# Substitutions in an antibody Fv directed at a HicB family antitoxin

The target was a type II toxin-antitoxin system HicB family antitoxin from an unclassified Boseongicola.

Target sequence, possibly one domain of the protein: MPDSFGYPAEITLDEDGRHVVTIPDFGWGATDGATLAEALAEARDLLRELIAGAMREARSLPDPSAPSGQQVLVVPPVQIALKAAFYEAFAGQACRGAASLASSASLRAKCGPC

Starting Fv, with VH and VL each numbered sequentially: VH: DVQLQESGPSLVKPSQTLSLTCSVTGDSFRRSFWSWIRKFPGNRLEYMGYVGHKGRSSYNPSLKSRISITRDTSKNQYYLDLNSVTTEDTATYYCANWEAYYWGQGTLVTVSA VL: DIVLTQSPATLSVTPGNSVSLSCRASQSVNNSLHWYQQKSHESPRLLIKAASTLESGIPSRFSGSGSGTDFTLSINSVETEDFGMYFCQQSLTTLKTFGGGTKLEIK

Co-folded model of the target and the binder:
Amino acid sequence: MPDSFGYPAEITLDEDGRHVVTIPDFGWGATDGATLAEALAEARDLLRELIAGAMREARSLPDPSAPSGQQVLVVPPVQIALKAAFYEAFAGQACRGAASLASSASLRAKCGPC
Amino acid sequence: DVQLQESGPSLVKPSQTLSLTCSVTGDSFRRSFWSWIRKFPGNRLEYMGYVGHKGRSSYNPSLKSRISITRDTSKNQYYLDLNSVTTEDTATYYCANWEAYYWGQGTLVTVSA
Amino acid sequence: DIVLTQSPATLSVTPGNSVSLSCRASQSVNNSLHWYQQKSHESPRLLIKAASTLESGIPSRFSGSGSGTDFTLSINSVETEDFGMYFCQQSLTTLKTFGGGTKLEIK
């Protein structure tokens, strides 16, 4: 419920009239759409891939910023949000020696400075 | 972690095409927009353009007649081709993500006879 | 095109003193203004995004302020590692533009 894994997105209209979307908290990744509705749909999929990629590489998910200015909150599909919640719970346990609950090598790389 | 590395010639003759490659490491290449930025002698920076994840490019209007930015997702590489160069194209060329938060180390390209 | 004018072009300072660098946009960019540092033989390094948000890992002596057309980068108690070039950059448009830079040098 409170942990939807939503992130503010920045939307910019390019010279060809397409809507370019980035998610600044991740520092990379971009997509676009011919309409705002298409761009927002692409942004949900972009966010899904950003979260999945971070988990695959055993990286911490960035803390979401509050939306500012013209930013729009983008919420990922529920399935990846549930996986992210589980991933973050395992990272906390792995840092305290709960590695037996985690079968993936990806969790070991996250036990840097907790 | 995104790392970018420029490669290509350091010397190009006037009227030729300047061609550079950026190699990107990490899982991020496919769903990103990738740009080229150059720094002239005298420290002026110019954002040259970008290529999107679907291969669509957009260019600085001052360069639009002679620039091409393309990508090859299977190689995790994207490219700059700048046609009909002059000595005024001498600069350090950087690859960067679209926001310009991550930069390669830069490569100096000199255009001279 | 959005032109960013940085001033002064060169700023000489004794370490320990504080400085402010100016960036002025030819039209409003709201808060879509970012600050970079570039030292000799290095790539640009993002310091401040969205006018005032300090990038992770950047010392707290750096701060940004302003909105619209007038922006300031402040460095409180300059350290020797702070000397180099500083650029502002706008992202209101998809094709970014940069200011001409301010060189911060030791007095």

All structures and binding effects described here were predicted by a model, not measured by experiment.

## 1. VH Ser32 to Asp

Changing VH Ser32 to Asp, in CDR-H1, was predicted to boost binding greatly. The serine had rested against target Trp28. The aspartate kept that contact, reached target Gly29 and formed a hydrogen bond to its backbone. Glycine leaves the main chain accessible, and a carboxylate is a good acceptor for a backbone NH, so the new bond probably helped anchor CDR-H1 to this target loop. Elsewhere, VH Trp98 gained contact with target Ala30, while VH Arg31 came near the similarly charged target Arg48. This mutant became the baseline.

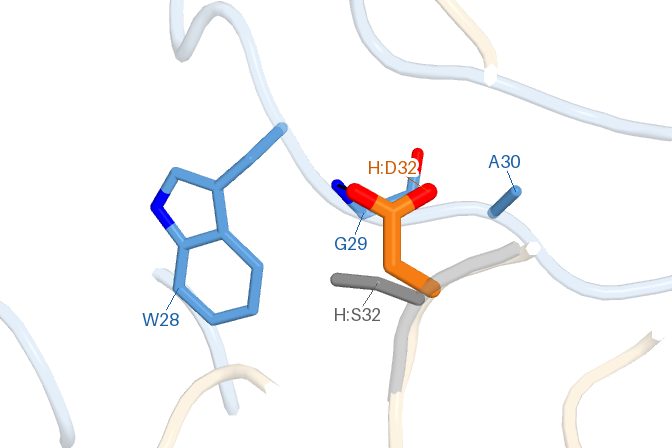
VH Ser32 to Asp beside target Trp28, Gly29 and Ala30, with the old side chain in gray, the new one in orange and target residues in blue. The close-ups each come from a single predicted structure, whose polar contacts are dashed; the text goes by what most predictions agree on, which may be fewer bonds.

## 2. VH Phe33 to Glu

Predicted binding was sharply reduced when VH Phe33, in CDR-H1, became Glu. The phenyl ring had covered target Val20, Ala30, Thr31 and Asp32. Glutamate lost Val20 and placed its negative charge near that of Asp32. Repulsion, together with the cost of stripping water from a carboxylate, was the likely cause. Other CDR-H1 contacts also lapsed, and new hydrogen bonds elsewhere did not compensate. Phe33 was retained.

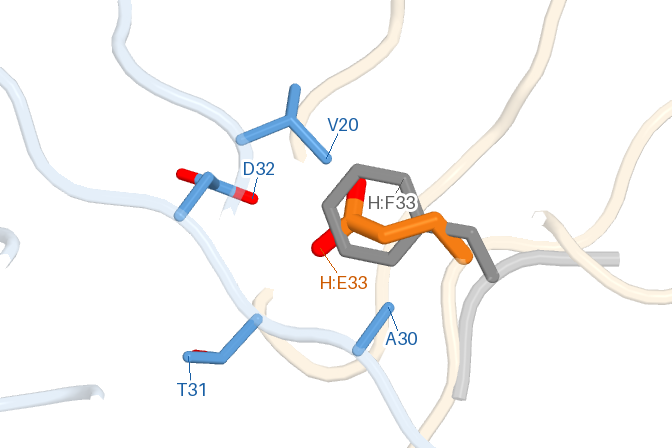
VH Phe33 to Glu, with target Val20, Ala30, Thr31 and Asp32.

## 3. VH Asp27 to Asn

The substitution of VH Asp27 to Asn, in CDR-H1, was predicted to be neutral. Aspartate had formed a salt bridge with target Arg56 but also lay near the negative target Glu57. The uncharged amide simply leaned against Glu57. An attraction and a repulsion were removed together and may have cancelled. The baseline kept Asp27.

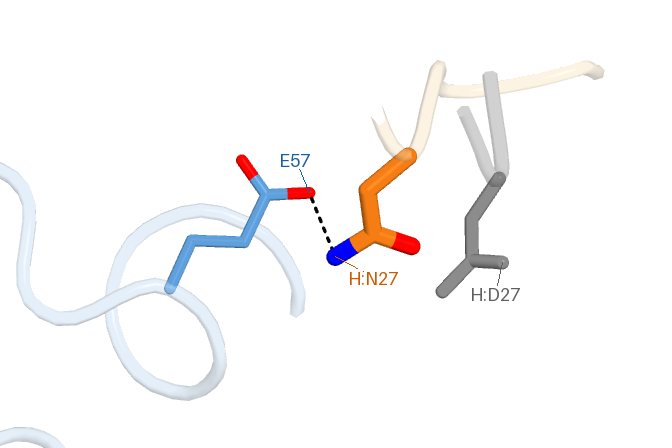
VH Asp27 to Asn near target Glu57, with the old binder superimposed on the new pose.

## 4. VH Trp98 to Ile

The mutant carrying VH Trp98 to Ile, in CDR-H3, was less likely to bind, by the model. The indole had lain across target Val20, Thr22 and Ala30, whereas isoleucine made no lasting contact with the target. Hydrophobicity alone was evidently insufficient: a short, branched side chain probably could not reach a surface accessible to an aromatic ring. The substitution was discarded.

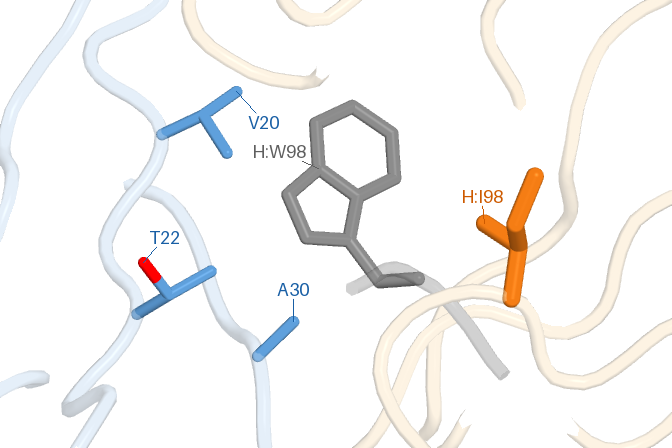
VH Trp98 to Ile, with target Val20, Thr22 and Ala30.

## 5. VH Ser28 to Asn

Changing VH Ser28 to Asn, in CDR-H1, left predicted binding essentially unchanged. Both small polar residues lay against target Trp28, and the amide added no hydrogen bond to the target. The neighboring salt bridge from VH Asp27 to target Arg56 disappeared, suggesting that it contributed little. Ser28 stayed.

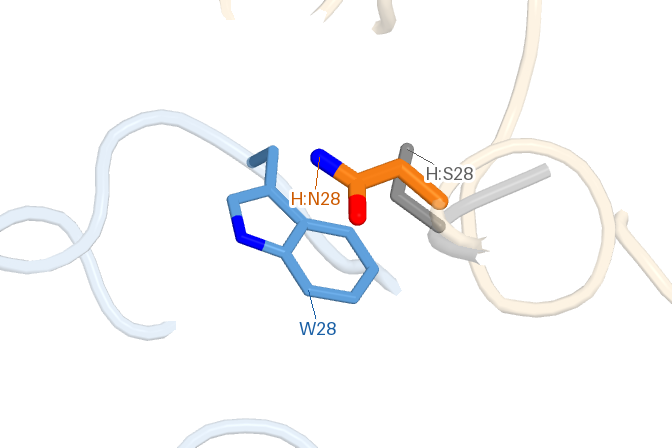
VH Ser28 to Asn beside target Trp28.

## 6. VH Trp98 to Phe

With VH Trp98 changed to Phe, predicted binding was improved. The smaller ring kept the contacts with target Val20 and Thr22, though not with Ala30 in this structure, and VL Thr94 picked up contact with Val20. Taken with the isoleucine mutant, this suggested that the site favored an aromatic ring. Phenylalanine may have fitted the strand surface more comfortably, but the contacts alone did not establish why it surpassed tryptophan. Phe98 joined Asp32 in the baseline.

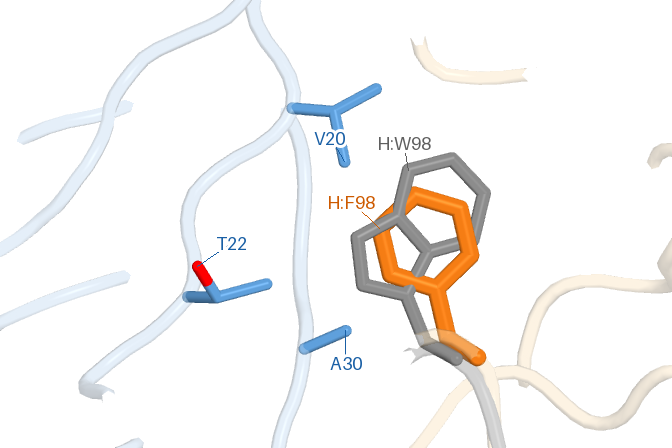
VH Trp98 to Phe, with target Val20, Thr22 and Ala30.

## 7. VL Asn30 to Ser

The model found VL Asn30 to Ser, in CDR-L1, about as likely to bind as the baseline. Asparagine had made no persistent contact with the target, and serine only grazed target Gly69. Exchanging small polar residues at the rim probably altered little buried surface. The substitution was not adopted.

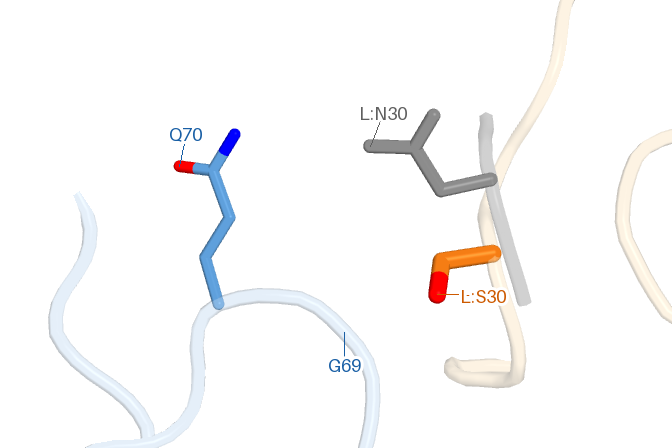
VL Asn30 to Ser, with target Gly69 and Gln70.

## 8. VH Arg31 to Leu

The substitution of VH Arg31 to Leu, in CDR-H1, was predicted to be beneficial. Arginine had formed a salt bridge with target Asp45 while lying against target Trp28, Leu46 and Glu49. Leucine gave up the salt bridge but preserved this packing, along with the main-chain hydrogen bond to target Ala30.

The useful part of the arginine may therefore have been its hydrocarbon stem. Leucine could offer similar nonpolar surface to Trp28 and Leu46 with fewer rotatable bonds to immobilize and no charge to desolvate. Leu31 was carried forward with Asp32 and Phe98.

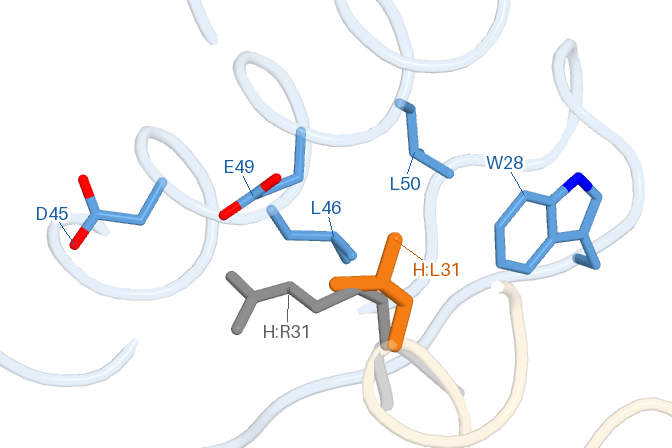
VH Arg31 to Leu, with target Trp28, Asp45, Leu46, Glu49 and Leu50.

## 9. VL Thr93 to Ala

Predicted binding held level when VL Thr93, in CDR-L3, was shortened to Ala. Either residue only brushed target Thr12, so the threonine hydroxyl and methyl groups appeared dispensable. Salt bridges arose elsewhere, from VH Asp1 to target Arg59 and from VH Arg56 to target Asp16, without a net benefit. Thr93 remained.

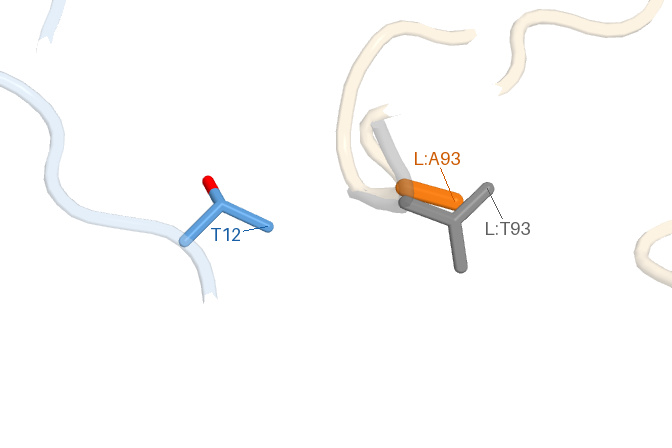
VL Thr93 to Ala near target Thr12.

## 10. VH Tyr101 to Gly

Changing VH Tyr101 to Gly, in CDR-H3, was predicted to diminish binding severely. The tyrosine had lain against target Gly27, where the absence of a side chain can let a ring approach the backbone closely. The model could not place the mutant reliably on the target, so its contacts could not be interpreted. Loss of the ring, greater flexibility in CDR-H3, or both may have been responsible. The baseline kept Tyr101.

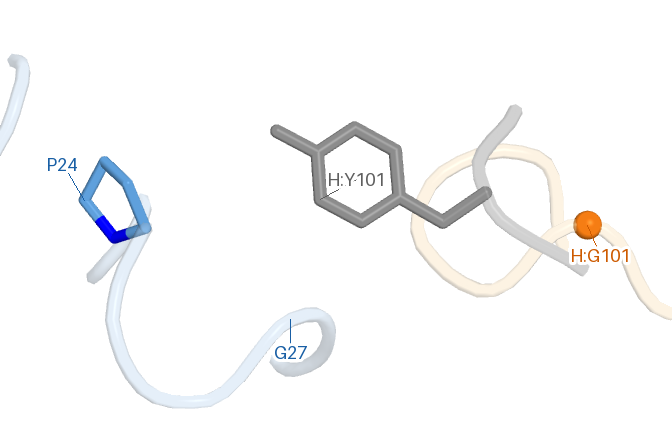
VH Tyr101 to Gly, with target Pro24 and Gly27.

## 11. VL Lys49 to Tyr

The framework substitution VL Lys49 to Tyr had no appreciable effect on predicted binding. Lysine had only skimmed target Pro24. Tyrosine settled against Pro24 and target Asp25 and made a hydrogen bond to the latter, while VH Asn97 gained one to the backbone of target Gly27. The contacts did not explain why this fuller interface brought no advantage. Lys49 was kept.

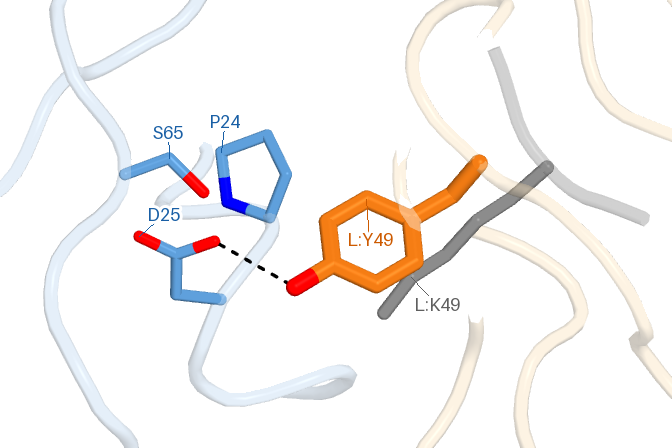
VL Lys49 to Tyr, with target Pro24, Asp25 and Ser65.

## 12. VH Phe33 to Ile

Replacing VH Phe33 with Ile was neutral in the predictions. Isoleucine retained contact with target Ala30, Thr31 and Asp32 but missed Val20. Nearby, VH His53 traded its hydrogen bond with target Ala30 for one with Asp32, and VH Tyr50 gained a hydrogen bond to target Asp14. Because glutamate had also lost Val20, this result pointed to charge as its more probable defect. The baseline was not altered.

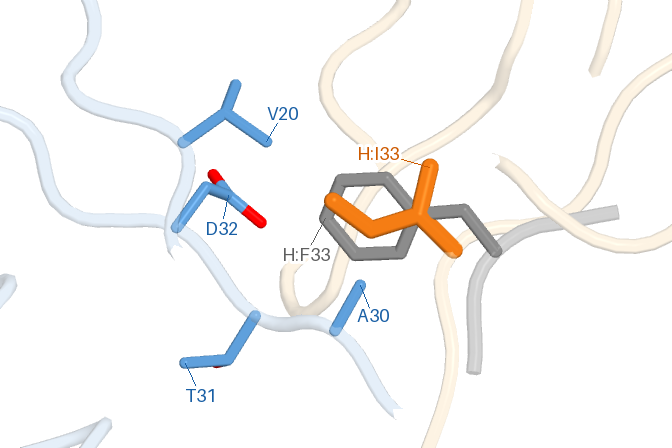
VH Phe33 to Ile, with target Val20, Ala30, Thr31 and Asp32.

## 13. VH Asp32 to Ile

The substitution of VH Asp32 to Ile was predicted to be strongly deleterious. Isoleucine still touched target Trp28 but lost both the contact with target Gly29 and the hydrogen bond to its backbone. New salt bridges from CDR-H2 did not make up the deficit. Serine and isoleucine both lacked the Gly29 bond and both fared much worse than aspartate, supporting the inference that it was a key anchor. Asp32 was retained.

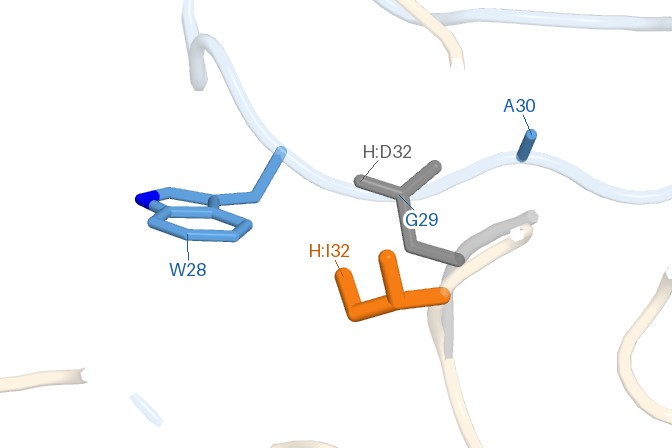
VH Asp32 to Ile, with target Trp28, Gly29 and Ala30.

## 14. VL Leu95 to Ile

After VL Leu95 was changed to Ile, in CDR-L3, predicted binding was unchanged. Leucine had made only glancing contact with target Glu15, and its isomer made none that persisted. A hydrocarbon has little to offer a carboxylate, so little was presumably lost. Leu95 stayed in the baseline.

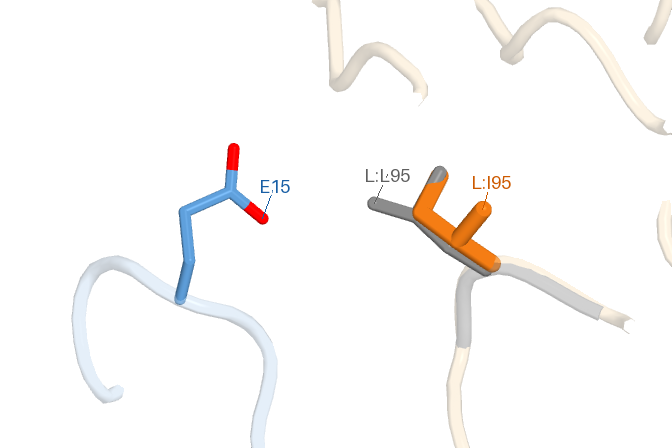
VL Leu95 to Ile near target Glu15.

## 15. VH Tyr102 to Ser

Changing VH Tyr102 to Ser, in CDR-H3, was predicted neither to boost nor to diminish binding. The tyrosine had touched target Trp28, and serine no longer engaged the target. CDR-H1 also contacted Trp28 in the baseline, which may have made this ring redundant. The contrast with VH Tyr101 was instructive, although that residue had been changed to glycine, a harsher test. Tyr102 was kept.

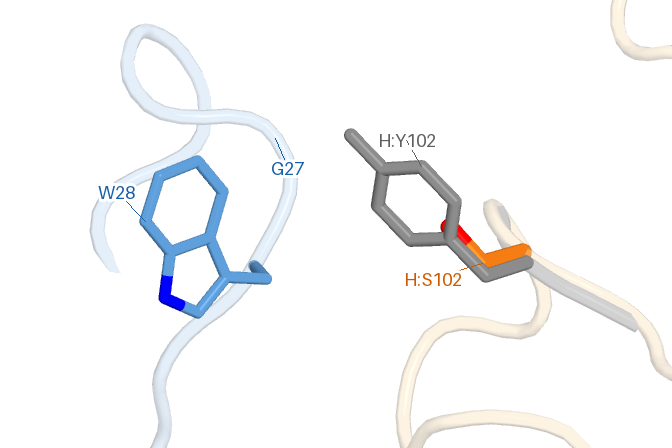
VH Tyr102 to Ser, with target Gly27 and Trp28.

## 16. VL Asn31 to His

By the model, VL Asn31 to His, in CDR-L1, made the Fv no more or less likely to bind. A faint contact with target Ser68 vanished, and the imidazole found no other partner on the target. As at VL position 30, this loop seemed too peripheral for the exchange to matter. Asn31 remained.

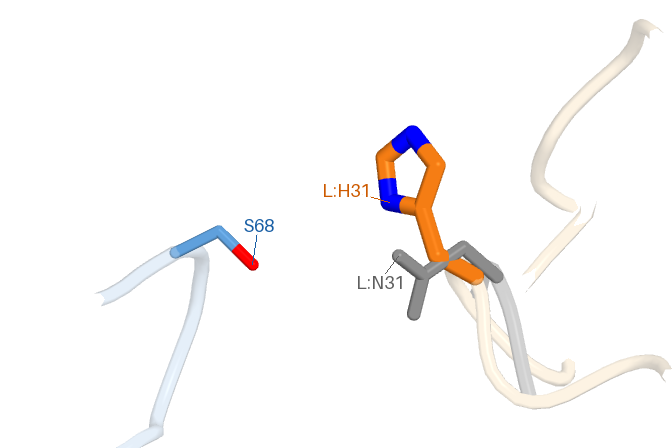
VL Asn31 to His near target Ser68.

## 17. VH Phe33 to Leu

Predicted binding stayed about the same with VH Phe33 changed to Leu. Like isoleucine, leucine contacted target Ala30, Thr31 and Asp32 without reaching Val20. VH Tyr50 now touched Val20 and formed a hydrogen bond to target Asp14, perhaps offsetting the smaller side chain. Position 33 thus appeared to accept nonpolar residues of varied shape. The baseline kept Phe33.

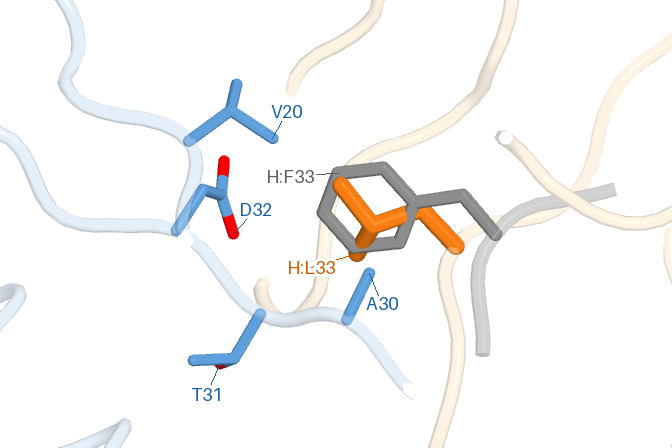
VH Phe33 to Leu, with target Val20, Ala30, Thr31 and Asp32.

## 18. VH Arg30 to Lys

The substitution of VH Arg30 to Lys, in CDR-H1, was predicted to be neutral. Arginine had paired with target Glu49 but also approached the positive target Arg56. Lysine maintained neither interaction, so the lost salt bridge may have been balanced by relief from repulsion. The substitution was not carried forward.

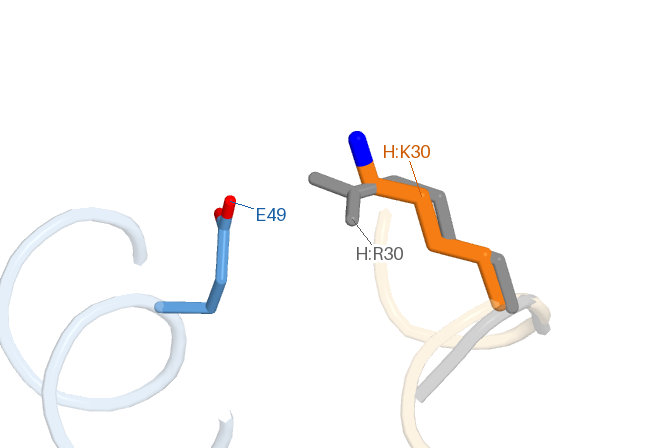
VH Arg30 to Lys near target Glu49.

## The final design and what the target favored

The best design was mutant 8, which combined VH Ser32 to Asp, VH Trp98 to Phe and VH Arg31 to Leu. Its predicted binding was greatly improved over the starting Fv, and its interface was modelled with confidence.

Final sequence: VH: DVQLQESGPSLVKPSQTLSLTCSVTGDSFRLDFWSWIRKFPGNRLEYMGYVGHKGRSSYNPSLKSRISITRDTSKNQYYLDLNSVTTEDTATYYCANFEAYYWGQGTLVTVSA VL: DIVLTQSPATLSVTPGNSVSLSCRASQSVNNSLHWYQQKSHESPRLLIKAASTLESGIPSRFSGSGSGTDFTLSINSVETEDFGMYFCQQSLTTLKTFGGGTKLEIK

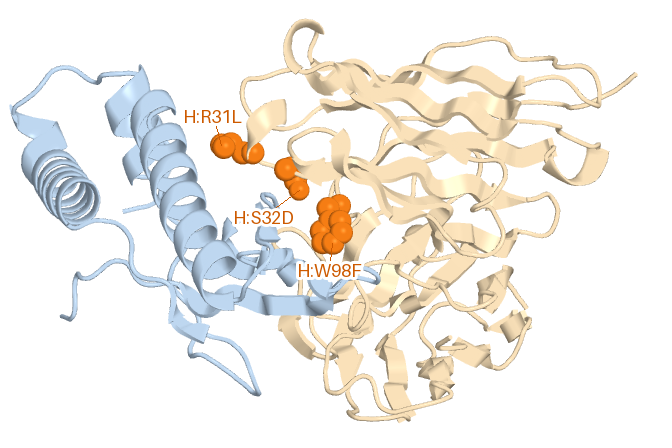
The whole final complex, with the target in pale blue, the binder in pale orange and side chains that differ from the start as orange spheres.

The predictions favored an interface carried by CDR-H1 and CDR-H3, centered on the target loop from Gly27 to Ala30 and the adjoining strand and helix surfaces. At VH 32 they favored aspartate, able to hydrogen-bond to the backbone of target Gly29. At VH 31 they favored nonpolar leucine against target Trp28 and Leu46, even at the cost of a salt bridge. VH 98 needed an aromatic ring over target Val20 and Thr22, preferably phenylalanine. VH 33 accepted Phe, Ile or Leu, and VH 101 was best left as tyrosine against target Gly27.

The substitutions to avoid, by the model, were a negative charge at VH 33 beside target Asp32, a branched hydrocarbon such as isoleucine at VH 32 or 98, and glycine at VH 101. Those tested at VH 27, 28, 30 and 102 and in VL made little difference. Overall, the predictions favored a backbone hydrogen bond and well-fitted nonpolar side chains at the center of the site over additional contacts at its edge.